A protein surface that mixes nonpolar side chains with charged ones poses a double problem: a binder must shield the former from water while leaving the latter solvated or suitably paired. Here the surface belongs to a LysR substrate-binding domain-containing protein from an unclassified Mesorhizobium, and the binder is a helical miniprotein of 89 residues.

Target sequence: MQHRIDVGISPSRVKRAELAYLHLFTEIHRPYCGRPHRLFGKSIADPEDLAKEAFVLTGADEGDELTQFRLEHGFGRNIAGMSDHLEEAKRLAILGVGLCFLPEGYAQTDVEAGRLWPLIAGGEVPRNDIFIVTDPQSPEHIARDLFIAEIVERTQLVVRNALI

Starting binder: SWDEVNELYDKLLDLLDNIDLDDEEEFYDKLDDIMDDLEELDEEFLKENGYPPGSNTTAQAMMFRILIEAFEAAAKKYLEIYKEEKARQ

In silico complex, binder last:
Amino acid sequence: MQHRIDVGISPSRVKRAELAYLHLFTEIHRPYCGRPHRLFGKSIADPEDLAKEAFVLTGADEGDELTQFRLEHGFGRNIAGMSDHLEEAKRLAILGVGLCFLPEGYAQTDVEAGRLWPLIAGGEVPRNDIFIVTDPQSPEHIARDLFIAEIVERTQLVVRNALI
Amino acid sequence: SWDEVNELYDKLLDLLDNIDLDDEEEFYDKLDDIMDDLEELDEEFLKENGYPPGSNTTAQAMMFRILIEAFEAAAKKYLEIYKEEKARQ
């Protein structure tokens, strides 16, 4: 009953031994601050240097990888704000309320406009891997093959165009 | 939710397994219904998370847009293949 679906998309790396996983792309999350923040324009390579800073949390949008990374480095001990709406959290960061982890692609326009500054330019950052998940025991089906091919092609075009 | 997307994928497979070339309009009508339901899921996700309409800059928003386009393209290609196979018979 639960295995009527022979293909799925998983935004996190939760692997089961009976399933096959095809990696599509990786979304990187970085902490950002807005122009009014004292760290704007500064080079911070080590996430440990940010642990005392105030953060804006992105509650419902925070995935397991970001939560684990944040807790491991002590981020969020000082919470200046919280929103379950990513756009609202970003706006609080732009206003200088605190640091906010944002998806790199999502924040790019604001970085180019000078409204946001990425605080960890290199080094270890949380990542969100996206996979196609298939059941190798499912019978082959031309429709499934067409669907997977369309997803792969479109994903590669979007990712390459967004990362220029 | 991904569960809802998987239910719509099941509906797509049922549509493709039951093509009636004497009523091709029914195929497109059912496909449009599936596409409308996918668009509603995308709009609900964007609204619940405060994203602008049509946003595709986060992994989830980008994947919804890709899924919508992939469902439609794959279904139309499958119909073309099905027609070609029937024409050879």

Every structure below, like every gain, loss or tie, is computed rather than measured. Mutations are always in the binder, and each design is made from, and compared with, the best so far, called the template.

Design 1 makes M62→L and F71→M in helix 3, where M62 lies against target F25 and V158, and F71 against target F147. The pair seems to enhance predicted affinity, and this design becomes the template. L62 additionally reaches target I164, M71 stays on target F147, and binder P52 meets target E87. Both replacements remain nonpolar and may simply fit better, though neither can be credited alone.

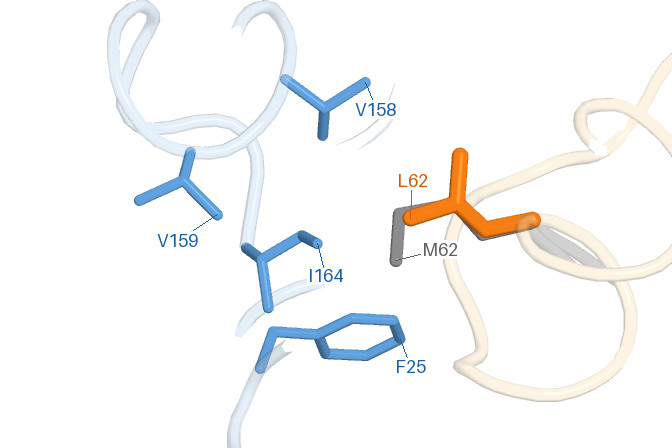
M62→L with target F25, V158, V159 and I164; the old side chain is gray, the new one orange and the target residues blue. Each close-up shows one of several predicted models, with close polar atoms joined by dashes; some don't hold up in repeat predictions, and the text doesn't count them.

Design 2 combines D17→E and E69→D. D17 grazes target H141, while E69 forms a salt bridge with target R154. These mutations leave predicted binding about as it is, and the template stands. E17 has no steady partner, and the shorter D69 touches target R154 without the bridge. Retaining the negative charge may soften that loss.

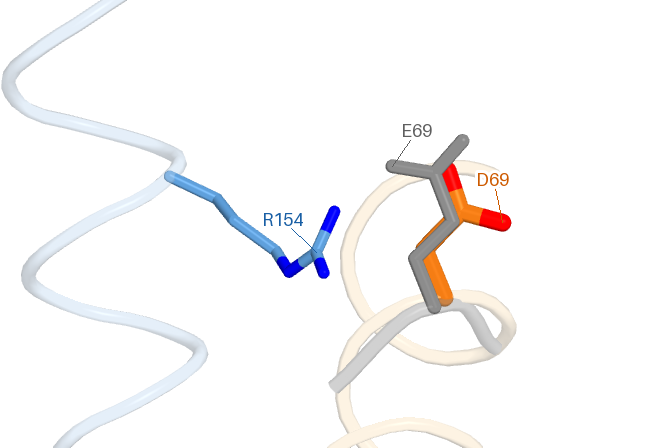
E69→D with target R154.

Design 3 carries L13→A, T57→N and I81→L. L13 brushes target A143, the loop residue T57 shares a backbone hydrogen bond with target Y106, and I81 rests on target L146. The computed verdict is an impaired binder. N57 keeps the backbone bond, but A13 only skims target H3, and L81 target I142 and L146. Looser nonpolar packing is a plausible cause.

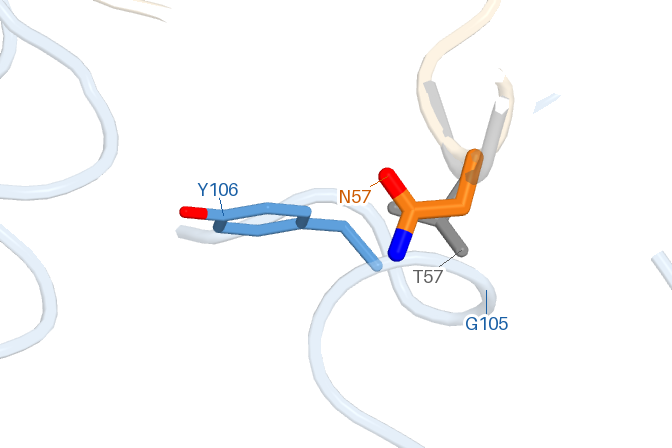
T57→N with target G105 and Y106.

Design 4 introduces A73→I and Y78→K in helix 3. A73 touches target E150, and Y78 covers target H141, I142, A143 and L146. Once these mutations are made, the modelled interaction is undermined. I73 reaches target R154 as well, but K78 retains only target I142 and L146. A slender, charged lysine probably covers this patch less well than an aromatic ring.

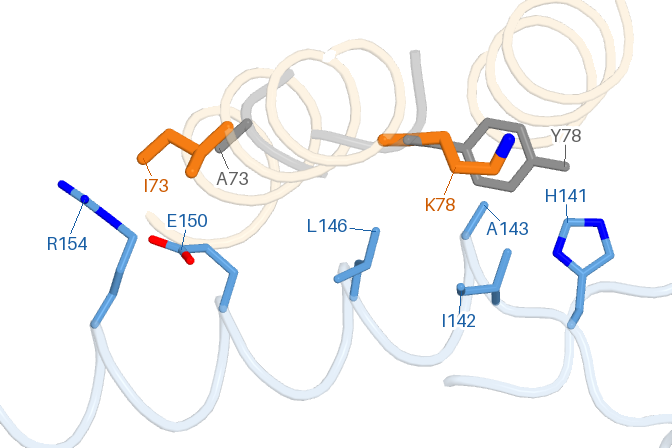
Y78→K and A73→I with target H141, I142, A143, L146, E150 and R154.

Design 5 makes I66→V and A70→V. I66 meets target I151, R154 and T155, while A70 nestles among target F147, E150 and I151. The pair seems to diminish predicted affinity greatly. No reliable bound arrangement emerges, so new contacts cannot be assigned. Valine may underfill the first site and crowd the second.

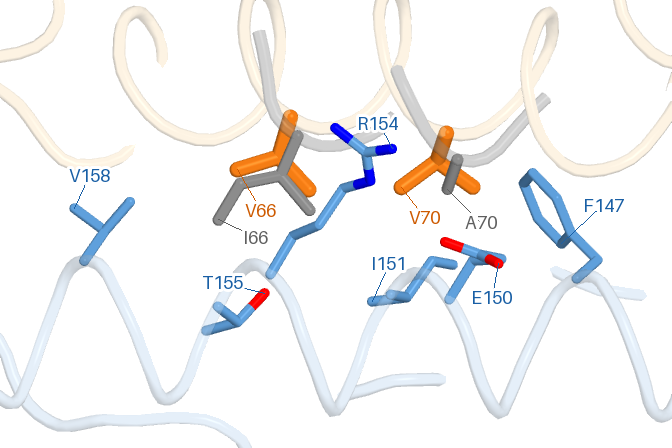
A70→V and I66→V with target F147, E150, I151, R154 and T155.

Design 6 combines N49→E, T57→Y and I66→Y. N49 skims target H85, L86 and E87, T57 bonds to target Y106, and I66 lies over target I151, R154 and T155. These changes weaken predicted binding. E49 sits near the like charge of target D61, Y57 lacks the backbone bond, and Y66 trades target I151 for V158. Repulsion, the missing bond and displaced packing could each contribute.

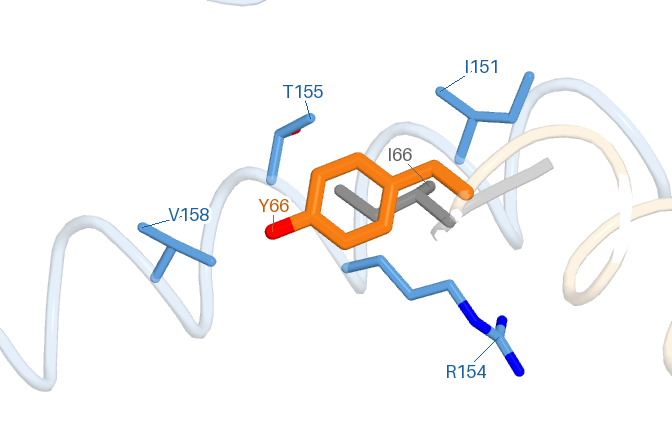
I66→Y with target I151, R154, T155 and V158.

Design 7 carries E69→M and A73→N, replacing the salt-bridge partner of target R154 and the alanine against target E150. The prediction is a poorer binder. N73 hydrogen-bonds to target E150, but M69 hardly reaches target R154. The new bond may not repay the lost charge pairing, and asparagine generally suits a helix less well than alanine.

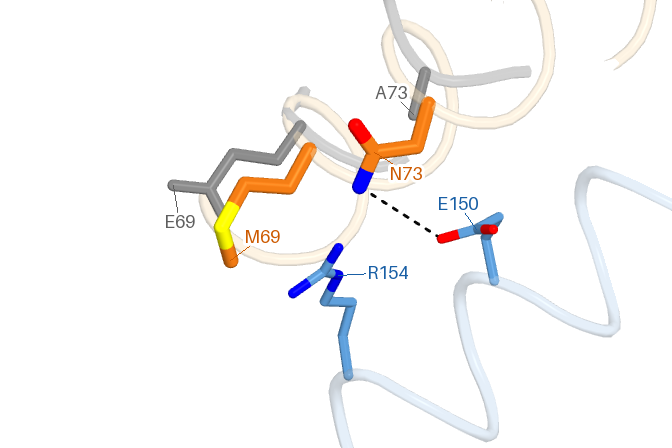
A73→N and E69→M with target E150 and R154.

Design 8 introduces A70→F, Y78→H and I81→V. A70 faces target F147, E150 and I151, Y78 the patch around target I142, and I81 target L146. With these in place, the predicted interaction is severely undermined. The binder shifts: F70 lies on target R154 and T155, H78 keeps only target A143, and V81 has no lasting contact. Possibly the phenyl ring cannot fit where a methyl group sat.

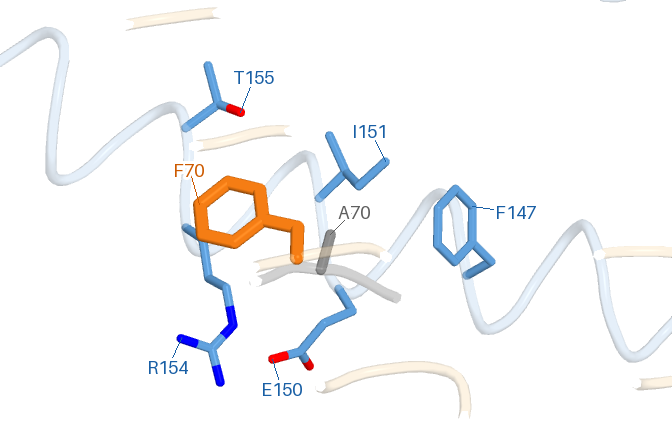
A70→F with target F147, E150, I151, R154 and T155.

Design 9 makes D17→L, Y51→F and A73→N. D17 grazes target H141, Y51 leans on target L86, and A73 on target E150. The combination appears to lower predicted affinity. L17 settles against target H141, F51 adds target E87 and Y106, and N73 stays on target E150. However, binder A59 loses target I130 and binder L62 loses target F25, which may outweigh the local gains.

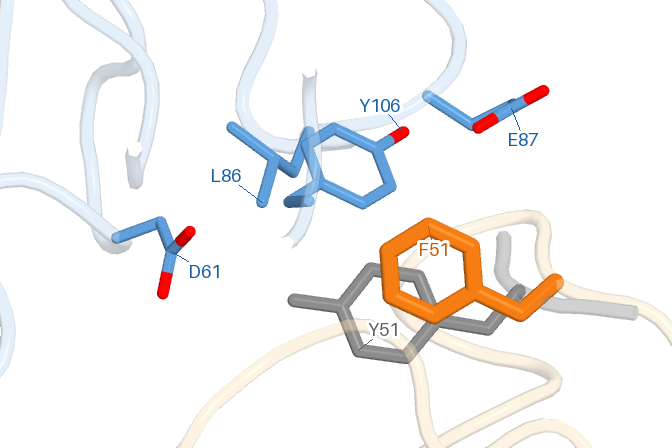
Y51→F with target D61, L86, E87 and Y106.

Design 10 pairs Y51→W, at the loop contact with target L86, and E69→A, at the salt bridge to target R154. These mutations are expected to weaken binding. W51 adds target Y106, but binder P52 leaves target E87, and A69 touches target R154 with no charge to offer. Alongside designs 2 and 7, this suggests that an acid at binder position 69 is useful.

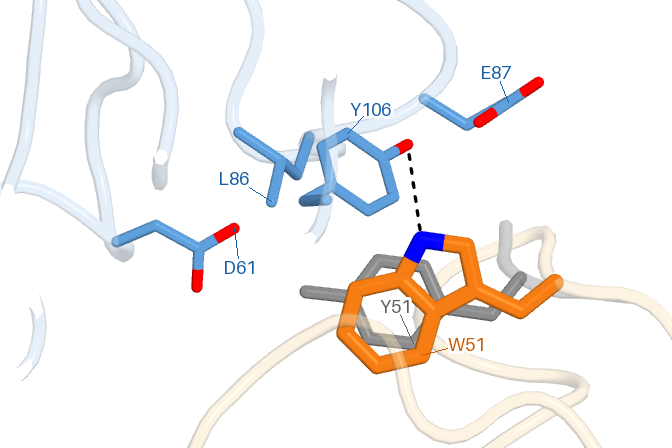
Y51→W with target D61, L86, E87 and Y106.

Design 11 carries E4→G, L12→A and A73→G. E4 and L12, in helix 1, have no steady target contact, while A73 touches target E150. The computed verdict is a greatly improved binder, which becomes the template. A12 now meets target F147, and G73 only skims target E150 and R154. Elsewhere, binder W2 gains target P11 and I130, and binder V5 gains target I9, although binder L62 releases target I164. Smaller side chains may let helix 1 settle against this nonpolar surface, but the contribution of each mutation is unknown.

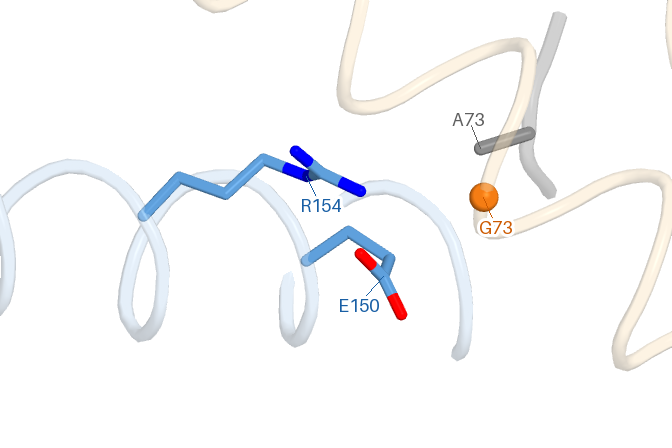
A73→G with target E150 and R154.

Design 12 introduces V5→Y, N6→H and D17→E in helix 1. In the new template, V5 and N6 lie against target I9, N6 hydrogen-bonds to its backbone, and D17 bonds to target H141. Once the changes are made, the modelled interaction weakens. Y5, H6 and E17 merely brush target F147, I5 and H3, respectively, and binder W2 loses target P11 and I130. The larger residues probably disturb the close spacing that hydrogen bonds require.

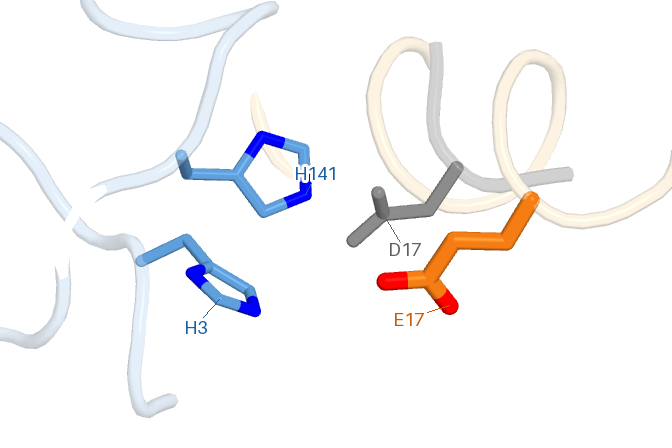
D17→E with target H3 and H141, the old binder laid onto the new pose.

Design 13 makes M63→W, G73→E and A74→Y. M63 sits among target I9, L24, F25 and I130, G73 skims target E150 and R154, and A74 meets target L146 and F147. The set seems to reduce predicted affinity sharply. W63 exchanges target I130 for I151, Y74 adds target A143, and E73 bridges to target R154 but approaches the like-charged target E150. Added bulk may unseat helix 1, since binder V5 loses target I9 and binder D17 its hydrogen bond.

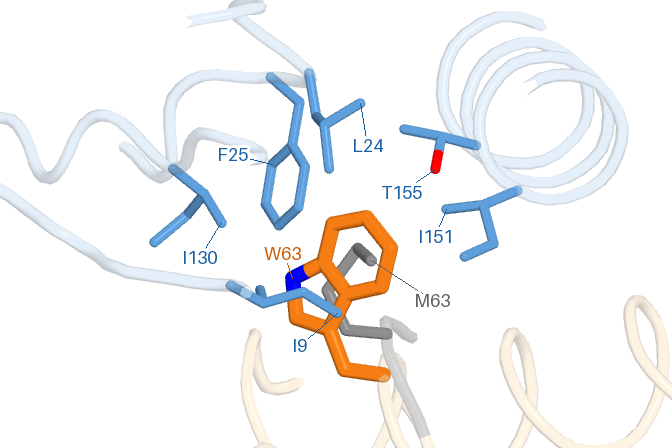
M63→W with target I9, L24, F25, I130 and I151.

Design 14 combines G50→V and M71→I. G50, in the loop, lightly touches target E87, and M71 rests on target F147. These mutations weaken computed binding. V50 grazes target H85 and I71 keeps target F147, but binder T57, A59 and L62 lose their packing with target Y106, I130 and F25, respectively. Valine may restrict a loop shape that glycine permits.

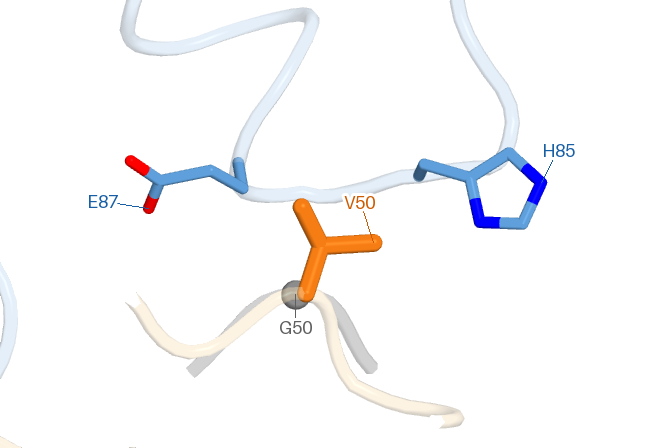
G50→V with target H85 and E87.

Design 15 carries A12→V and T57→E. A12 contacts target F147, and T57 bonds to the backbone of target Y106. The prediction is a badly impaired binder. E57 touches target Y106 without the bond, V12 has no steady partner, and binder W2 and V5 lose the contacts gained in design 11. Like the original leucine, valine at position 12 may be too large for helix 1 to sit close.

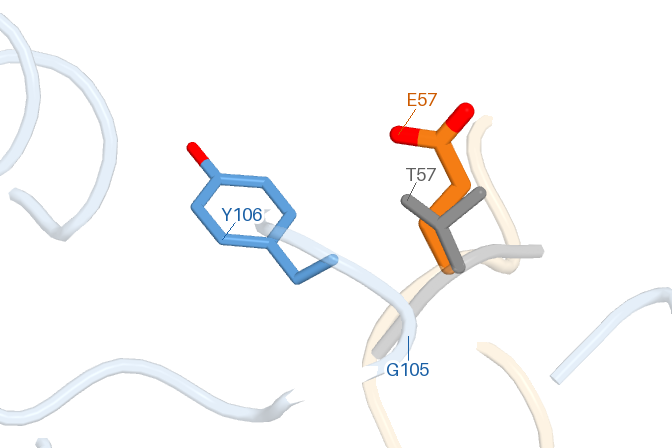
T57→E with target G105 and Y106.

Design 16 introduces T58→S and G73→A. T58 lies against target Y106, while G73 skims target E150 and R154. With both made, the predicted interaction is greatly weakened. S58 only brushes target E27, and A73 presses on target E150. Binder V5 loses target I9, and binder N6 its backbone hydrogen bond. Removing one methyl group and adding another may tilt the binder, though either mutation could dominate.

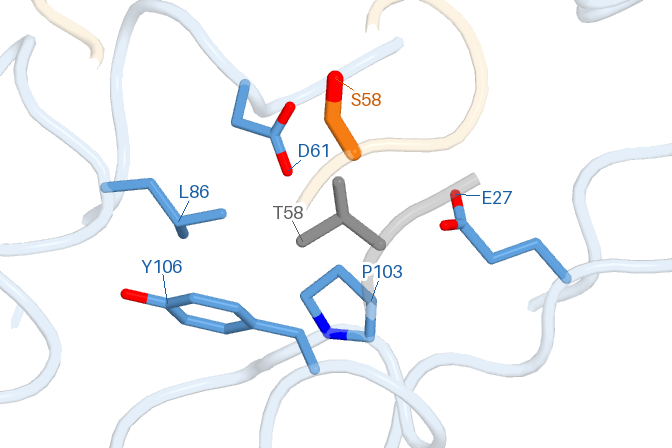
T58→S with target E27, D61, L86, P103 and Y106.

Design 17 makes A70→L and G73→A. A70 sits among target F147, E150 and I151, with G73 a turn away near target E150 and R154. The pair seems to diminish predicted affinity. L70 adds target R154 and A73 has no steady contact, while binder I66 loses its packing with target I151, and binder E69 with target R154. Larger residues probably hold the facing helices apart.

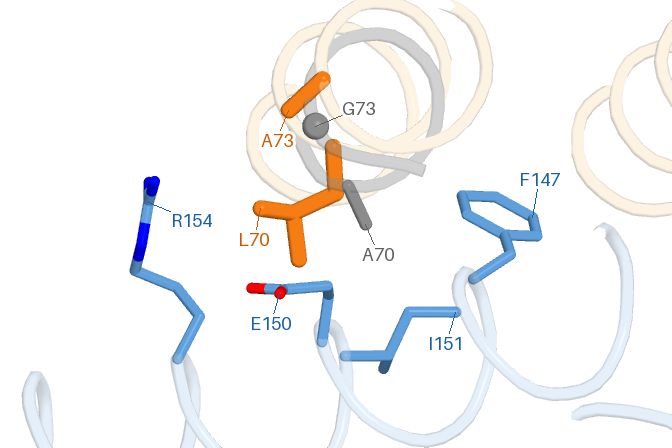
A70→L and G73→A with target F147, E150, I151 and R154.

The best design overall is design 11, which carries E4→G, L12→A, M62→L, F71→M and A73→G. It is predicted to bind far better than the starting binder, and its interface is modelled with confidence.

Final binder: SWDGVNELYDKALDLLDNIDLDDEEEFYDKLDDIMDDLEELDEEFLKENGYPPGSNTTAQALMFRILIEAMEGAAKKYLEIYKEEKARQ

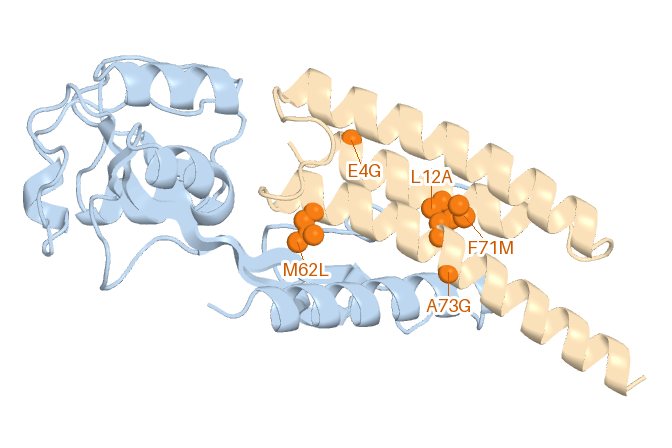
The whole final complex, with the target pale blue, the binder pale orange and side chains that differ from the start as orange spheres.

The predictions favor a nonpolar face on binder helix 3. Binder A59, L62 and M63 cover target F25, while binder I66, L67 and M71 cover the surface around target F147 and I151. Binder Y78 and I81 extend this face over target L146. Small residues are favored at binder positions 12, 70, 73 and 74, apparently allowing the close approach that brings binder W2, V5, N6 and Y9 onto target I9.

Around this core, the predictions favor complementary polar groups: an acid at binder position 69 for target R154, binder K77 for target E150 and E153, and binder D17 for target H141. The preferred binder loop keeps G50, Y51, T57 and T58, with its backbone bond to target Y106. Because every design changes several residues, these preferences remain inferences. They argue against adding bulk at the small positions, placing acids beside target D61 or E150, and gaining a local contact at the expense of packing elsewhere.